# Swapping residues in a minibinder against a DUF1844 protein

The target is a DUF1844 domain-containing protein from Halomonadaceae.

Target sequence: MAGLLNQGMAPQQPQGERQPQGAPQPPPREPQQGQDASVNYEPDQGQQMYQVLTEAMLESLYAGEGAEQVLASHEDVVEAMGQVIATTMLTAHQALTDDGSTVPPGIMFQAAMEVAKAVGEMAVHMQRLPAEGNGEEIEAAFMMALARFGQMADDLSPAQKQRYAELIGALRDAKQESQGQAPADEPMTQGGM

Starting binder: SIKEIFKEFFEEAKKKGDPEKVFKEILEKYGELEEIYEKIFGGFSPEHMKKFFLFFYELRKNR

Modelled complex:
């Protein structure tokens, strides 16, 4: 039984005799053995997941007044922003996981970047951040949120935890390089992140 | 490594004031960037890679 009979939806790249595309095609795609869908994704799927996730997170962020209340009541605005970003990430993660979906860390990272921008704008509107020169606070809050999300999401697989650690490590290495510090450190592997 | 590529991107983008143009130059200069990004993020999208670089450029340019 070859599922190829119902090929209408299968990935038919015509492997045939030649490429059916009009342009010269390449290819060299680095061949990879098996893909772990908990951490890797195909481009079309990734774009769809990103759009759905980002829309859900922003809708959750603006629903009610919970985010604004946290931003208004916390003495440390960086901690408040980090908490709001992390809670927004966790809410969307749990909704998708409850629905049987898996969210690769790279997609969550990309969506959380959008949420961090939105949360920073909220803090500016509430006069808890200056309108300009606030990038260090937003970045610190984003990194704090990634770490807190890893602690609060107790259903991450080991592969997902490792990918979050790699993503956070890449950010820390890039920060150290732009500051001119010599010893770049390896990513730290924490239990929750 | 991505940290070295990002350092060059940031320095050139800040110097020239045109991060989108510099990102295109970086993408052309470093043919391996797509693979590096894909390994770190688990997948590749040129638009998402640009958003990643621009996000941190905007946050860090006014230090």

Every structure and binding outcome here is a prediction from a computed interface, not a measurement.

## Variant 1: Gly42Tyr

The starting binder is the incumbent, the best design so far. Its loop residue Gly42 hydrogen-bonds backbone to backbone with target Tyr41. Would Gly42Tyr hurt binding?

Result: Yes, it is predicted to hurt badly. No reliable binding arrangement emerges. The loop may need a backbone shape that glycine adopts most easily.

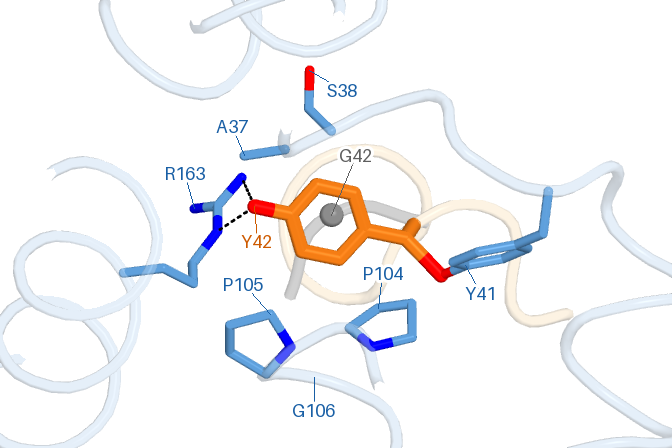
Gly42Tyr near target Tyr41 and Arg163, with the old side chain gray, the new one orange and target residues blue. Each close-up shows one of several predicted models, with close polar atoms joined by dashes; only those that persist from model to model count as bonds in the text.

## Variant 2: Gly42Tyr, His48Phe, Arg60Lys

Gly42Tyr comes with two swaps in binder helix 4, where His48 touches target Tyr50 and Gln110, and Arg60 salt-bridges target Glu139. True or false: variant and incumbent bind about equally?

Result: False; predicted binding is far worse, with no dependable placement. Gly42Tyr alone does this too, so its companions cannot be judged.

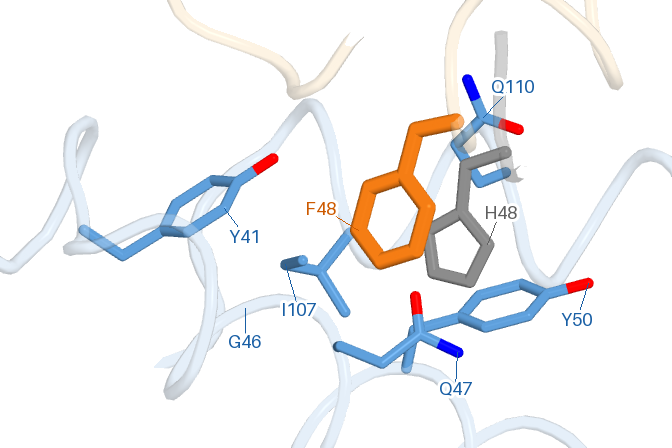
His48Phe near target Gln47, Tyr50 and Gln110.

## Variant 3: Phe52Ile, Phe55Glu, Arg60Glu

In binder helix 4, Phe52 rests on target Phe109 and Leu171, Phe55 on Met113, Lys117 and Phe142, and Arg60 pairs with Glu139. What do these swaps do to affinity?

Result: They sharply lower predicted affinity, leaving the docking uncertain. Charge in a greasy patch and an acid facing target Glu139 are both plausible causes.

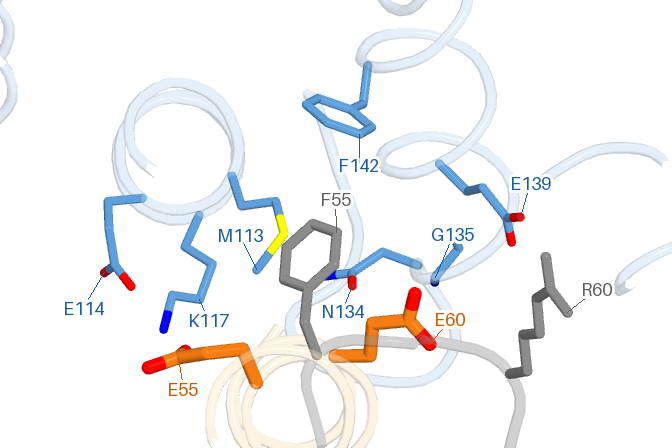
Arg60Glu and Phe55Glu, overlaid on the earlier pose, near target Met113, Glu139 and Phe142.

## Variant 4: Phe44Met

Binder loop residue Phe44 only grazes target Tyr41 and Pro43. Is Phe44Met a tighter or looser binder than the incumbent?

Result: Looser, by prediction. Met44 reaches target Tyr50, Ile107 and Gln110, but binder Gly43 loses its backbone hydrogen bond to target Tyr41, and binder His48 and Phe55 lose some packing. The new contacts may come at their neighbours' expense.

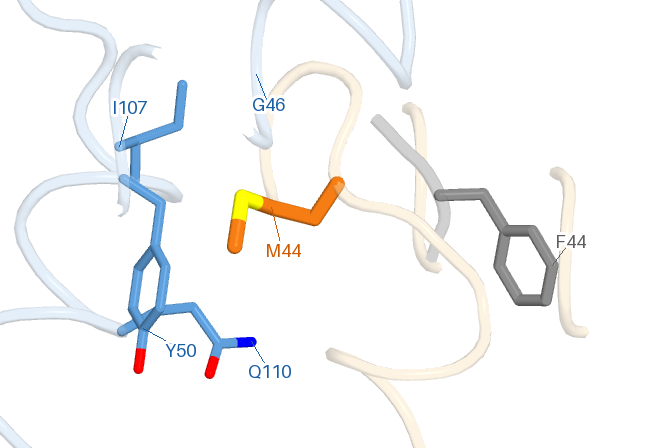
Phe44Met near target Tyr50, Ile107 and Gln110.

## Variant 5: Phe55His

Binder Phe55 lies against target Met113, Lys117 and Phe142. Would histidine here weaken binding?

Result: Yes, a large loss is predicted, and the complex cannot be modelled with confidence. Histidine keeps a ring but is smaller and more polar, which probably suits this largely nonpolar surface poorly.

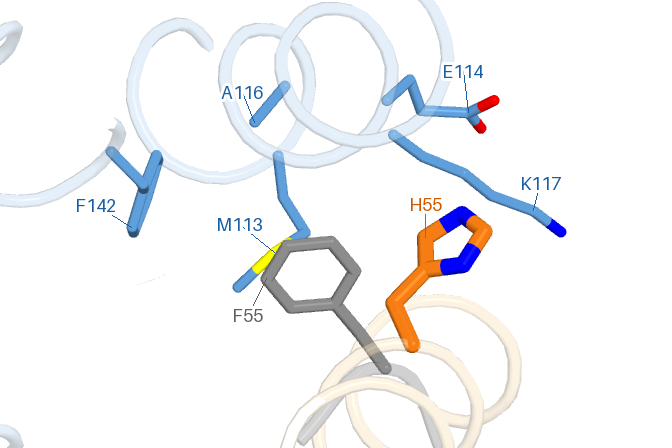
Phe55His near target Met113, Lys117 and Phe142.

## Variant 6: Lys3Glu, His48Asn, Phe56Leu

Binder Lys3, in helix 1, touches target Asp173 and Glu177. In helix 4, His48 meets target Tyr50 and Gln110, and Phe56 meets Glu139, Phe142 and Leu171. True or false: these swaps leave binding about equal?

Result: False; predicted binding improves, and all three enter the incumbent. Asn48 keeps histidine's packing and hydrogen-bonds to target Gln47 and Gln110, while binder Ser45 also bonds to Gln47. Leu56 retains only target Leu171, Glu3 sits near the like-charged Asp173, and binder Arg63 loses its Glu139 salt bridge. The new hydrogen bonds may outweigh these costs, but no swap is isolated.

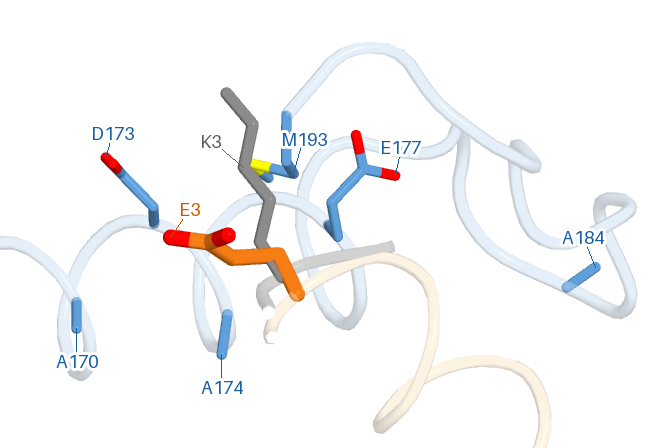
Lys3Glu near target Asp173 and Glu177.

## Variant 7: Met49Ile

Binder Met49, in helix 4, has no lasting target contact. How does Met49Ile affect affinity?

Result: It lowers predicted affinity. Ile49 also stays off the target, while binder Arg63 loses a salt bridge to target Glu136. Branched isoleucine might disturb the binder's own packing; direct contacts offer no explanation.

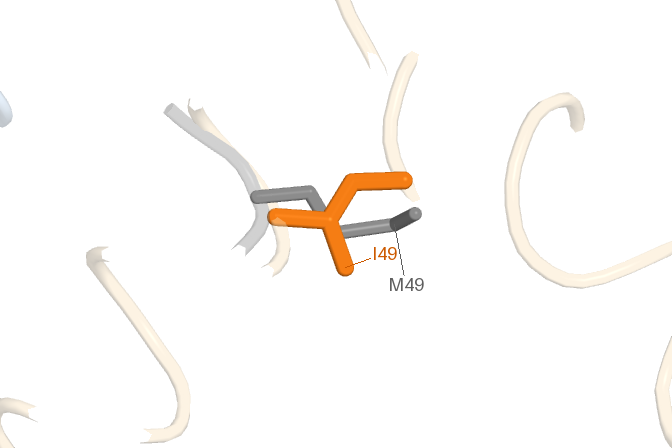
Met49Ile, with no target residue close enough to draw.

## Variant 8: Phe44Met, Pro46Leu, Leu59Ala

Binder Phe44 skims target Tyr41 and Pro43. In helix 4, Pro46 has no steady partner, and Leu59 covers target Gly135, Ile138 and Glu139. Is this variant tighter or looser?

Result: Much looser in the model. Met44 gains packing around target Tyr50, Leu46 makes no steady contact, and Ala59 no longer reaches target Ile138. Binder Gly43 again loses its hydrogen bond. A loosened loop and lost bulk could both contribute.

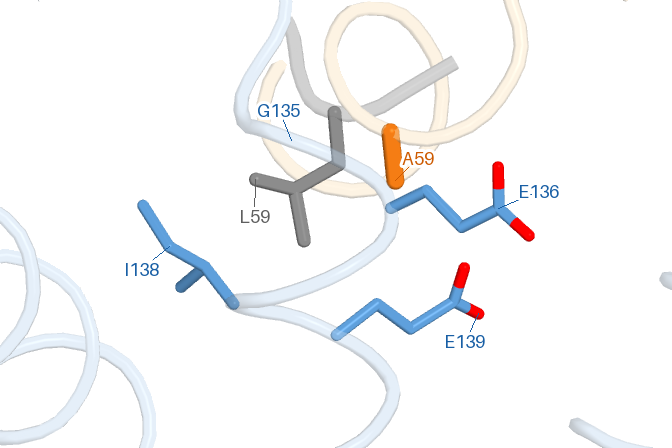
Leu59Ala near target Gly135, Ile138 and Glu139.

## Variant 9: Phe44Met

Binder Phe44, still in marginal contact with target Tyr41 and Pro43, is now swapped alone in the incumbent carrying Asn48. Would that hurt binding?

Result: Yes, it is predicted to hurt. Met44 again meets target Tyr50, Ile107 and Gln110, and binder Lys51 loses a hydrogen bond to Tyr50. As before, added packing seems to displace existing interactions.

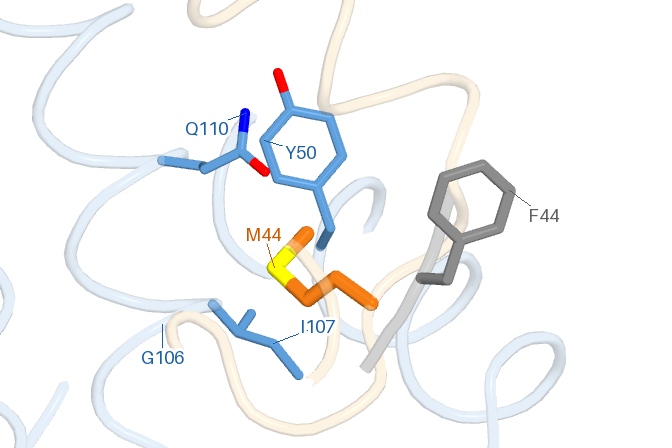
Phe44Met near target Tyr50, Gly106, Ile107 and Gln110.

## Variant 10: Gly42Glu

Binder Gly42 holds target Tyr41 through its backbone. True or false: Gly42Glu binds about as well as the incumbent?

Result: False; it is predicted to bind far worse. Glu42 touches target Pro104 and salt-bridges Arg163, but the binder shifts and both its loop hydrogen bonds to target Tyr41 disappear. Together with Gly42Tyr, this suggests the loop tolerates a side chain here poorly.

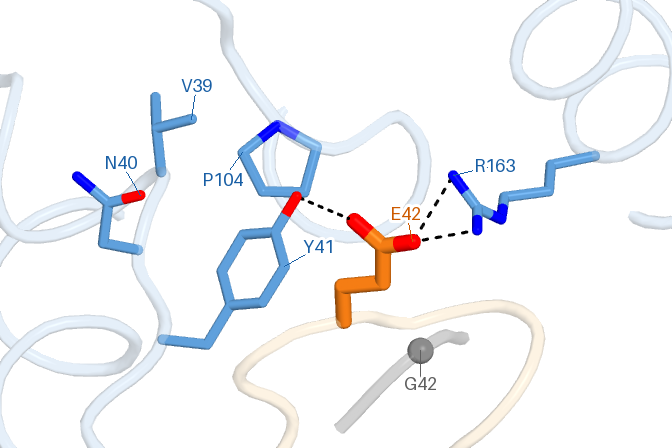
Gly42Glu near target Tyr41, Pro104 and Arg163.

## Variant 11: Glu3Lys, Leu27Met, Leu56Phe

Binder Glu3 adjoins target Asp173, Leu56 touches target Leu171, and Leu27, in helix 2, lacks a steady target partner. What does restoring Lys3 and Phe56, alongside Leu27Met, do to affinity?

Result: Predicted affinity falls steeply. Lys3 adds target Ala174 and Glu177, Phe56 regains Glu139, and Met27 stays off the interface. These contacts do not explain the drop, and Met27 prevents a clean test of the reversals.

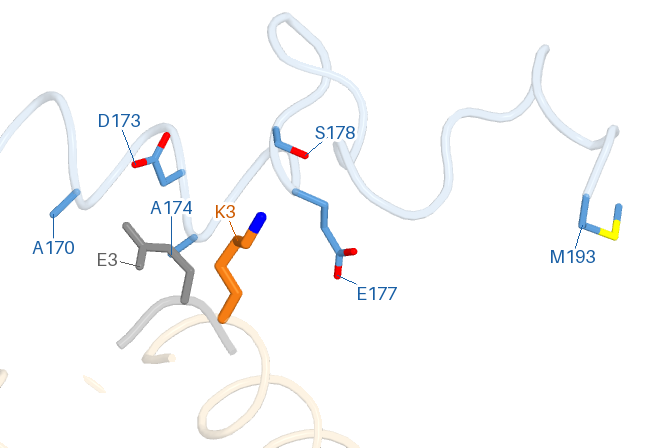
Glu3Lys near target Asp173, Ala174 and Glu177.

## Variant 12: Phe52Glu

Binder Phe52 now sits against target Phe109 and Met113. Does Phe52Glu bind more tightly or more loosely?

Result: Far more loosely, as modelled, with no trustworthy pose. Burying a carboxylate against nonpolar side chains probably costs its hydration while sacrificing the ring's packing.

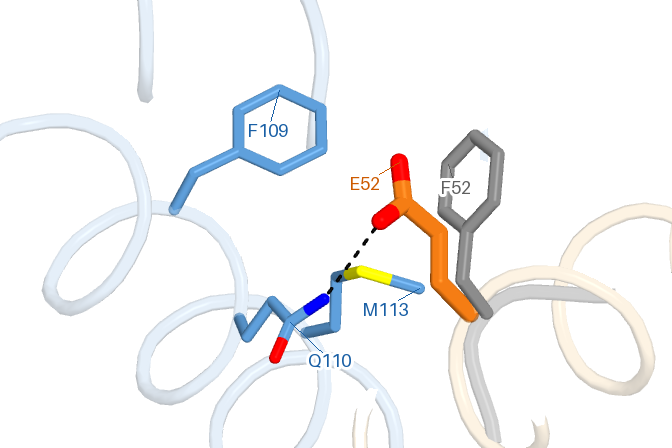
Phe52Glu near target Phe109, Gln110 and Met113.

## Variant 13: Leu59Phe, Arg60Lys, Arg63Lys

Near the binder's C-terminus, Leu59 contacts target Gly135, Ile138 and Glu139. Arg60 salt-bridges target Glu139 and hydrogen-bonds to the Ala174 backbone, while Arg63 pairs with Glu136. Would these swaps hurt binding?

Result: Yes, severely, according to the prediction, which finds no convincing complex. Phenylalanine may crowd the site, and lysine keeps arginine's charge without its broad hydrogen-bonding group. Their effects cannot be separated.

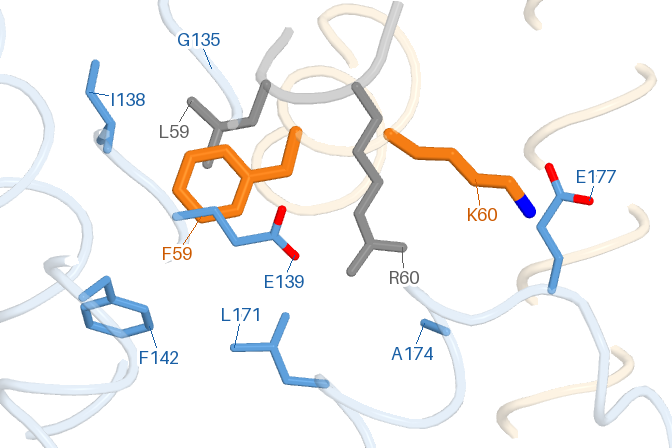
Arg60Lys and Leu59Phe near target Ile138, Glu139 and Ala174.

## Variant 14: Pro46Leu

Binder Pro46, at the start of helix 4, makes no persistent target contact. True or false: Pro46Leu alone leaves binding about equal?

Result: False; predicted binding is better, and Leu46 joins the incumbent. It has no steady contact either, so the benefit is presumably indirect, perhaps through helix geometry. Variant 8 thus contained a swap that helps on its own.

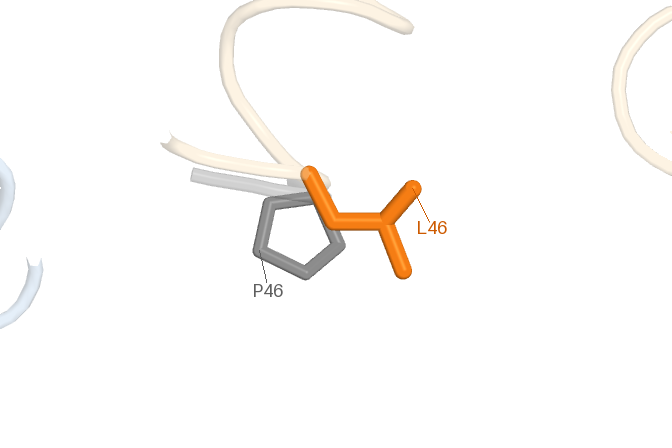
Pro46Leu, with no target residue within drawing range.

## Variant 15: Gly43Met

Binder loop residue Gly43 makes a backbone hydrogen bond to target Tyr41. What does Gly43Met do to affinity?

Result: It reduces predicted affinity. Met43 leans on target Gly46 and Ile107, but the hydrogen bond is gone. Backbone fit apparently matters more than this added packing.

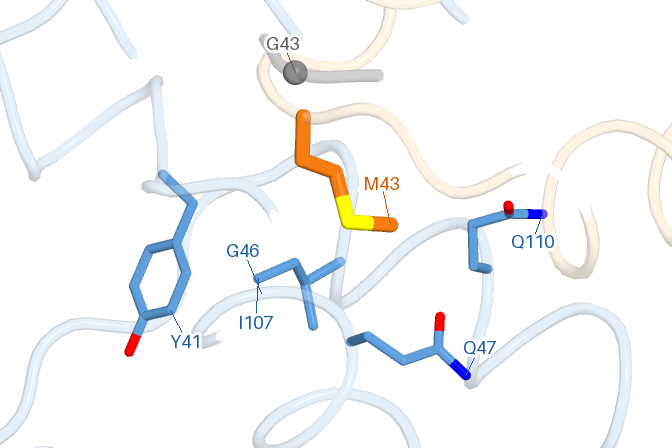
Gly43Met near target Tyr41, Gly46 and Ile107.

## Variant 16: Lys7Tyr, Phe41His, Arg60Leu

Binder Lys7, in helix 1, touches target Glu177. Phe41, in helix 3, nestles among target Gly106, Phe109, Gln110 and Leu167, and Arg60 engages Glu139 and Ala174. Is the variant tighter or looser?

Result: Far looser by prediction, with its placement unresolved. Removing positive charges beside target acids and making a nonpolar anchor polar could each be responsible.

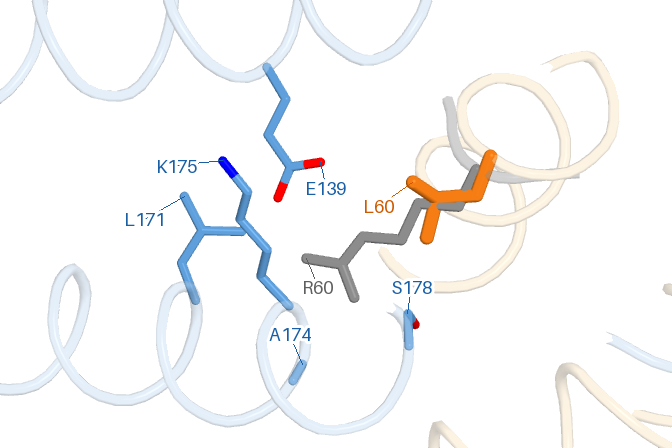
Arg60Leu, overlaid on the earlier pose, near target Glu139, Ala174 and Lys175.

## Variant 17: Phe41Asn, Gly42Ser, Asn48Phe

Binder Phe41 occupies the patch around target Phe109, Gly42 bonds to target Tyr41, and Asn48 bonds to target Gln47 and Gln110. Would these swaps hurt binding?

Result: Yes, predicted binding is much weaker. The binder moves: Asn41 only brushes target Arg163 and Glu166, Ser42 bonds to Arg163, and Phe48 takes over Phe109, Gln110 and Leu167. The loop's bonds to target Tyr41 vanish. The substitute packing apparently cannot replace the original arrangement.

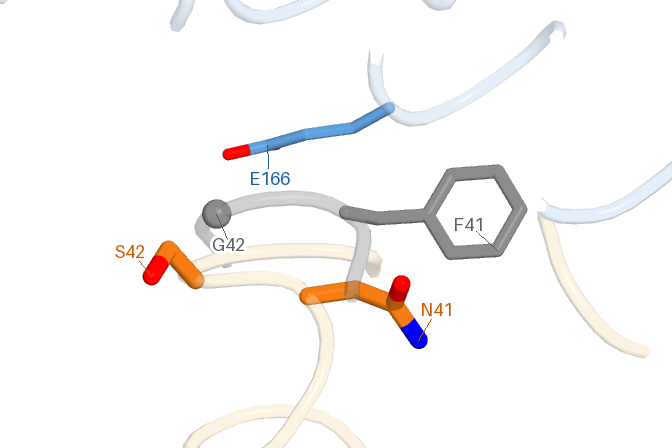
Phe41Asn and Gly42Ser near target Glu166, with the old binder overlaid on the new pose.

## What this target wants

The best design is variant 14, carrying Lys3Glu, Pro46Leu, His48Asn and Phe56Leu. Its interface is confidently modelled, and it is predicted to bind far better than the start.

Final binder: SIEEIFKEFFEEAKKKGDPEKVFKEILEKYGELEEIYEKIFGGFSLENMKKFFLFLYELRKNR

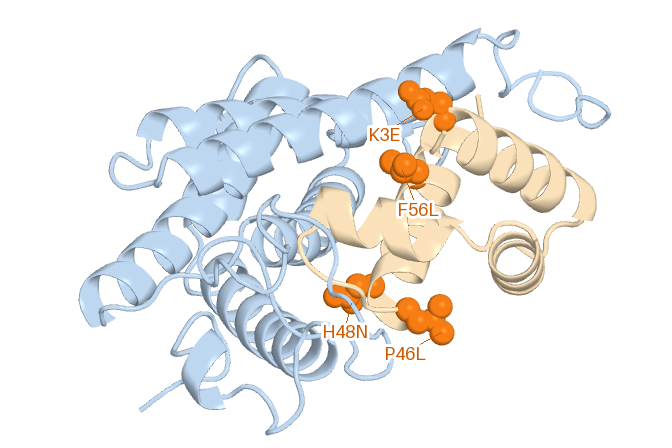
The final complex, target pale blue and binder pale orange, with side chains that differ from the start as orange spheres.

The predictions favor nonpolar binder side chains at the centre: Phe41, Phe52 and Phe55 against target Phe109, Met113, Phe142 and Leu167, with Leu56 on Leu171 and Leu59 on Ile138. They favor glycine at binder positions 42 and 43, bonding through the backbone to target Tyr41.

At the edges, the preferred design has binder Asn48 hydrogen-bonding to target Gln47 and Gln110, and Arg60 pairing with target Glu139, though neither position was tested alone. Away from direct contact, the predictions favor binder Leu46 and Met49.

They disfavor charge at binder position 52, a polar ring at 55, and new side-chain contacts from loop positions 42 to 44 that come at the cost of established hydrogen bonds.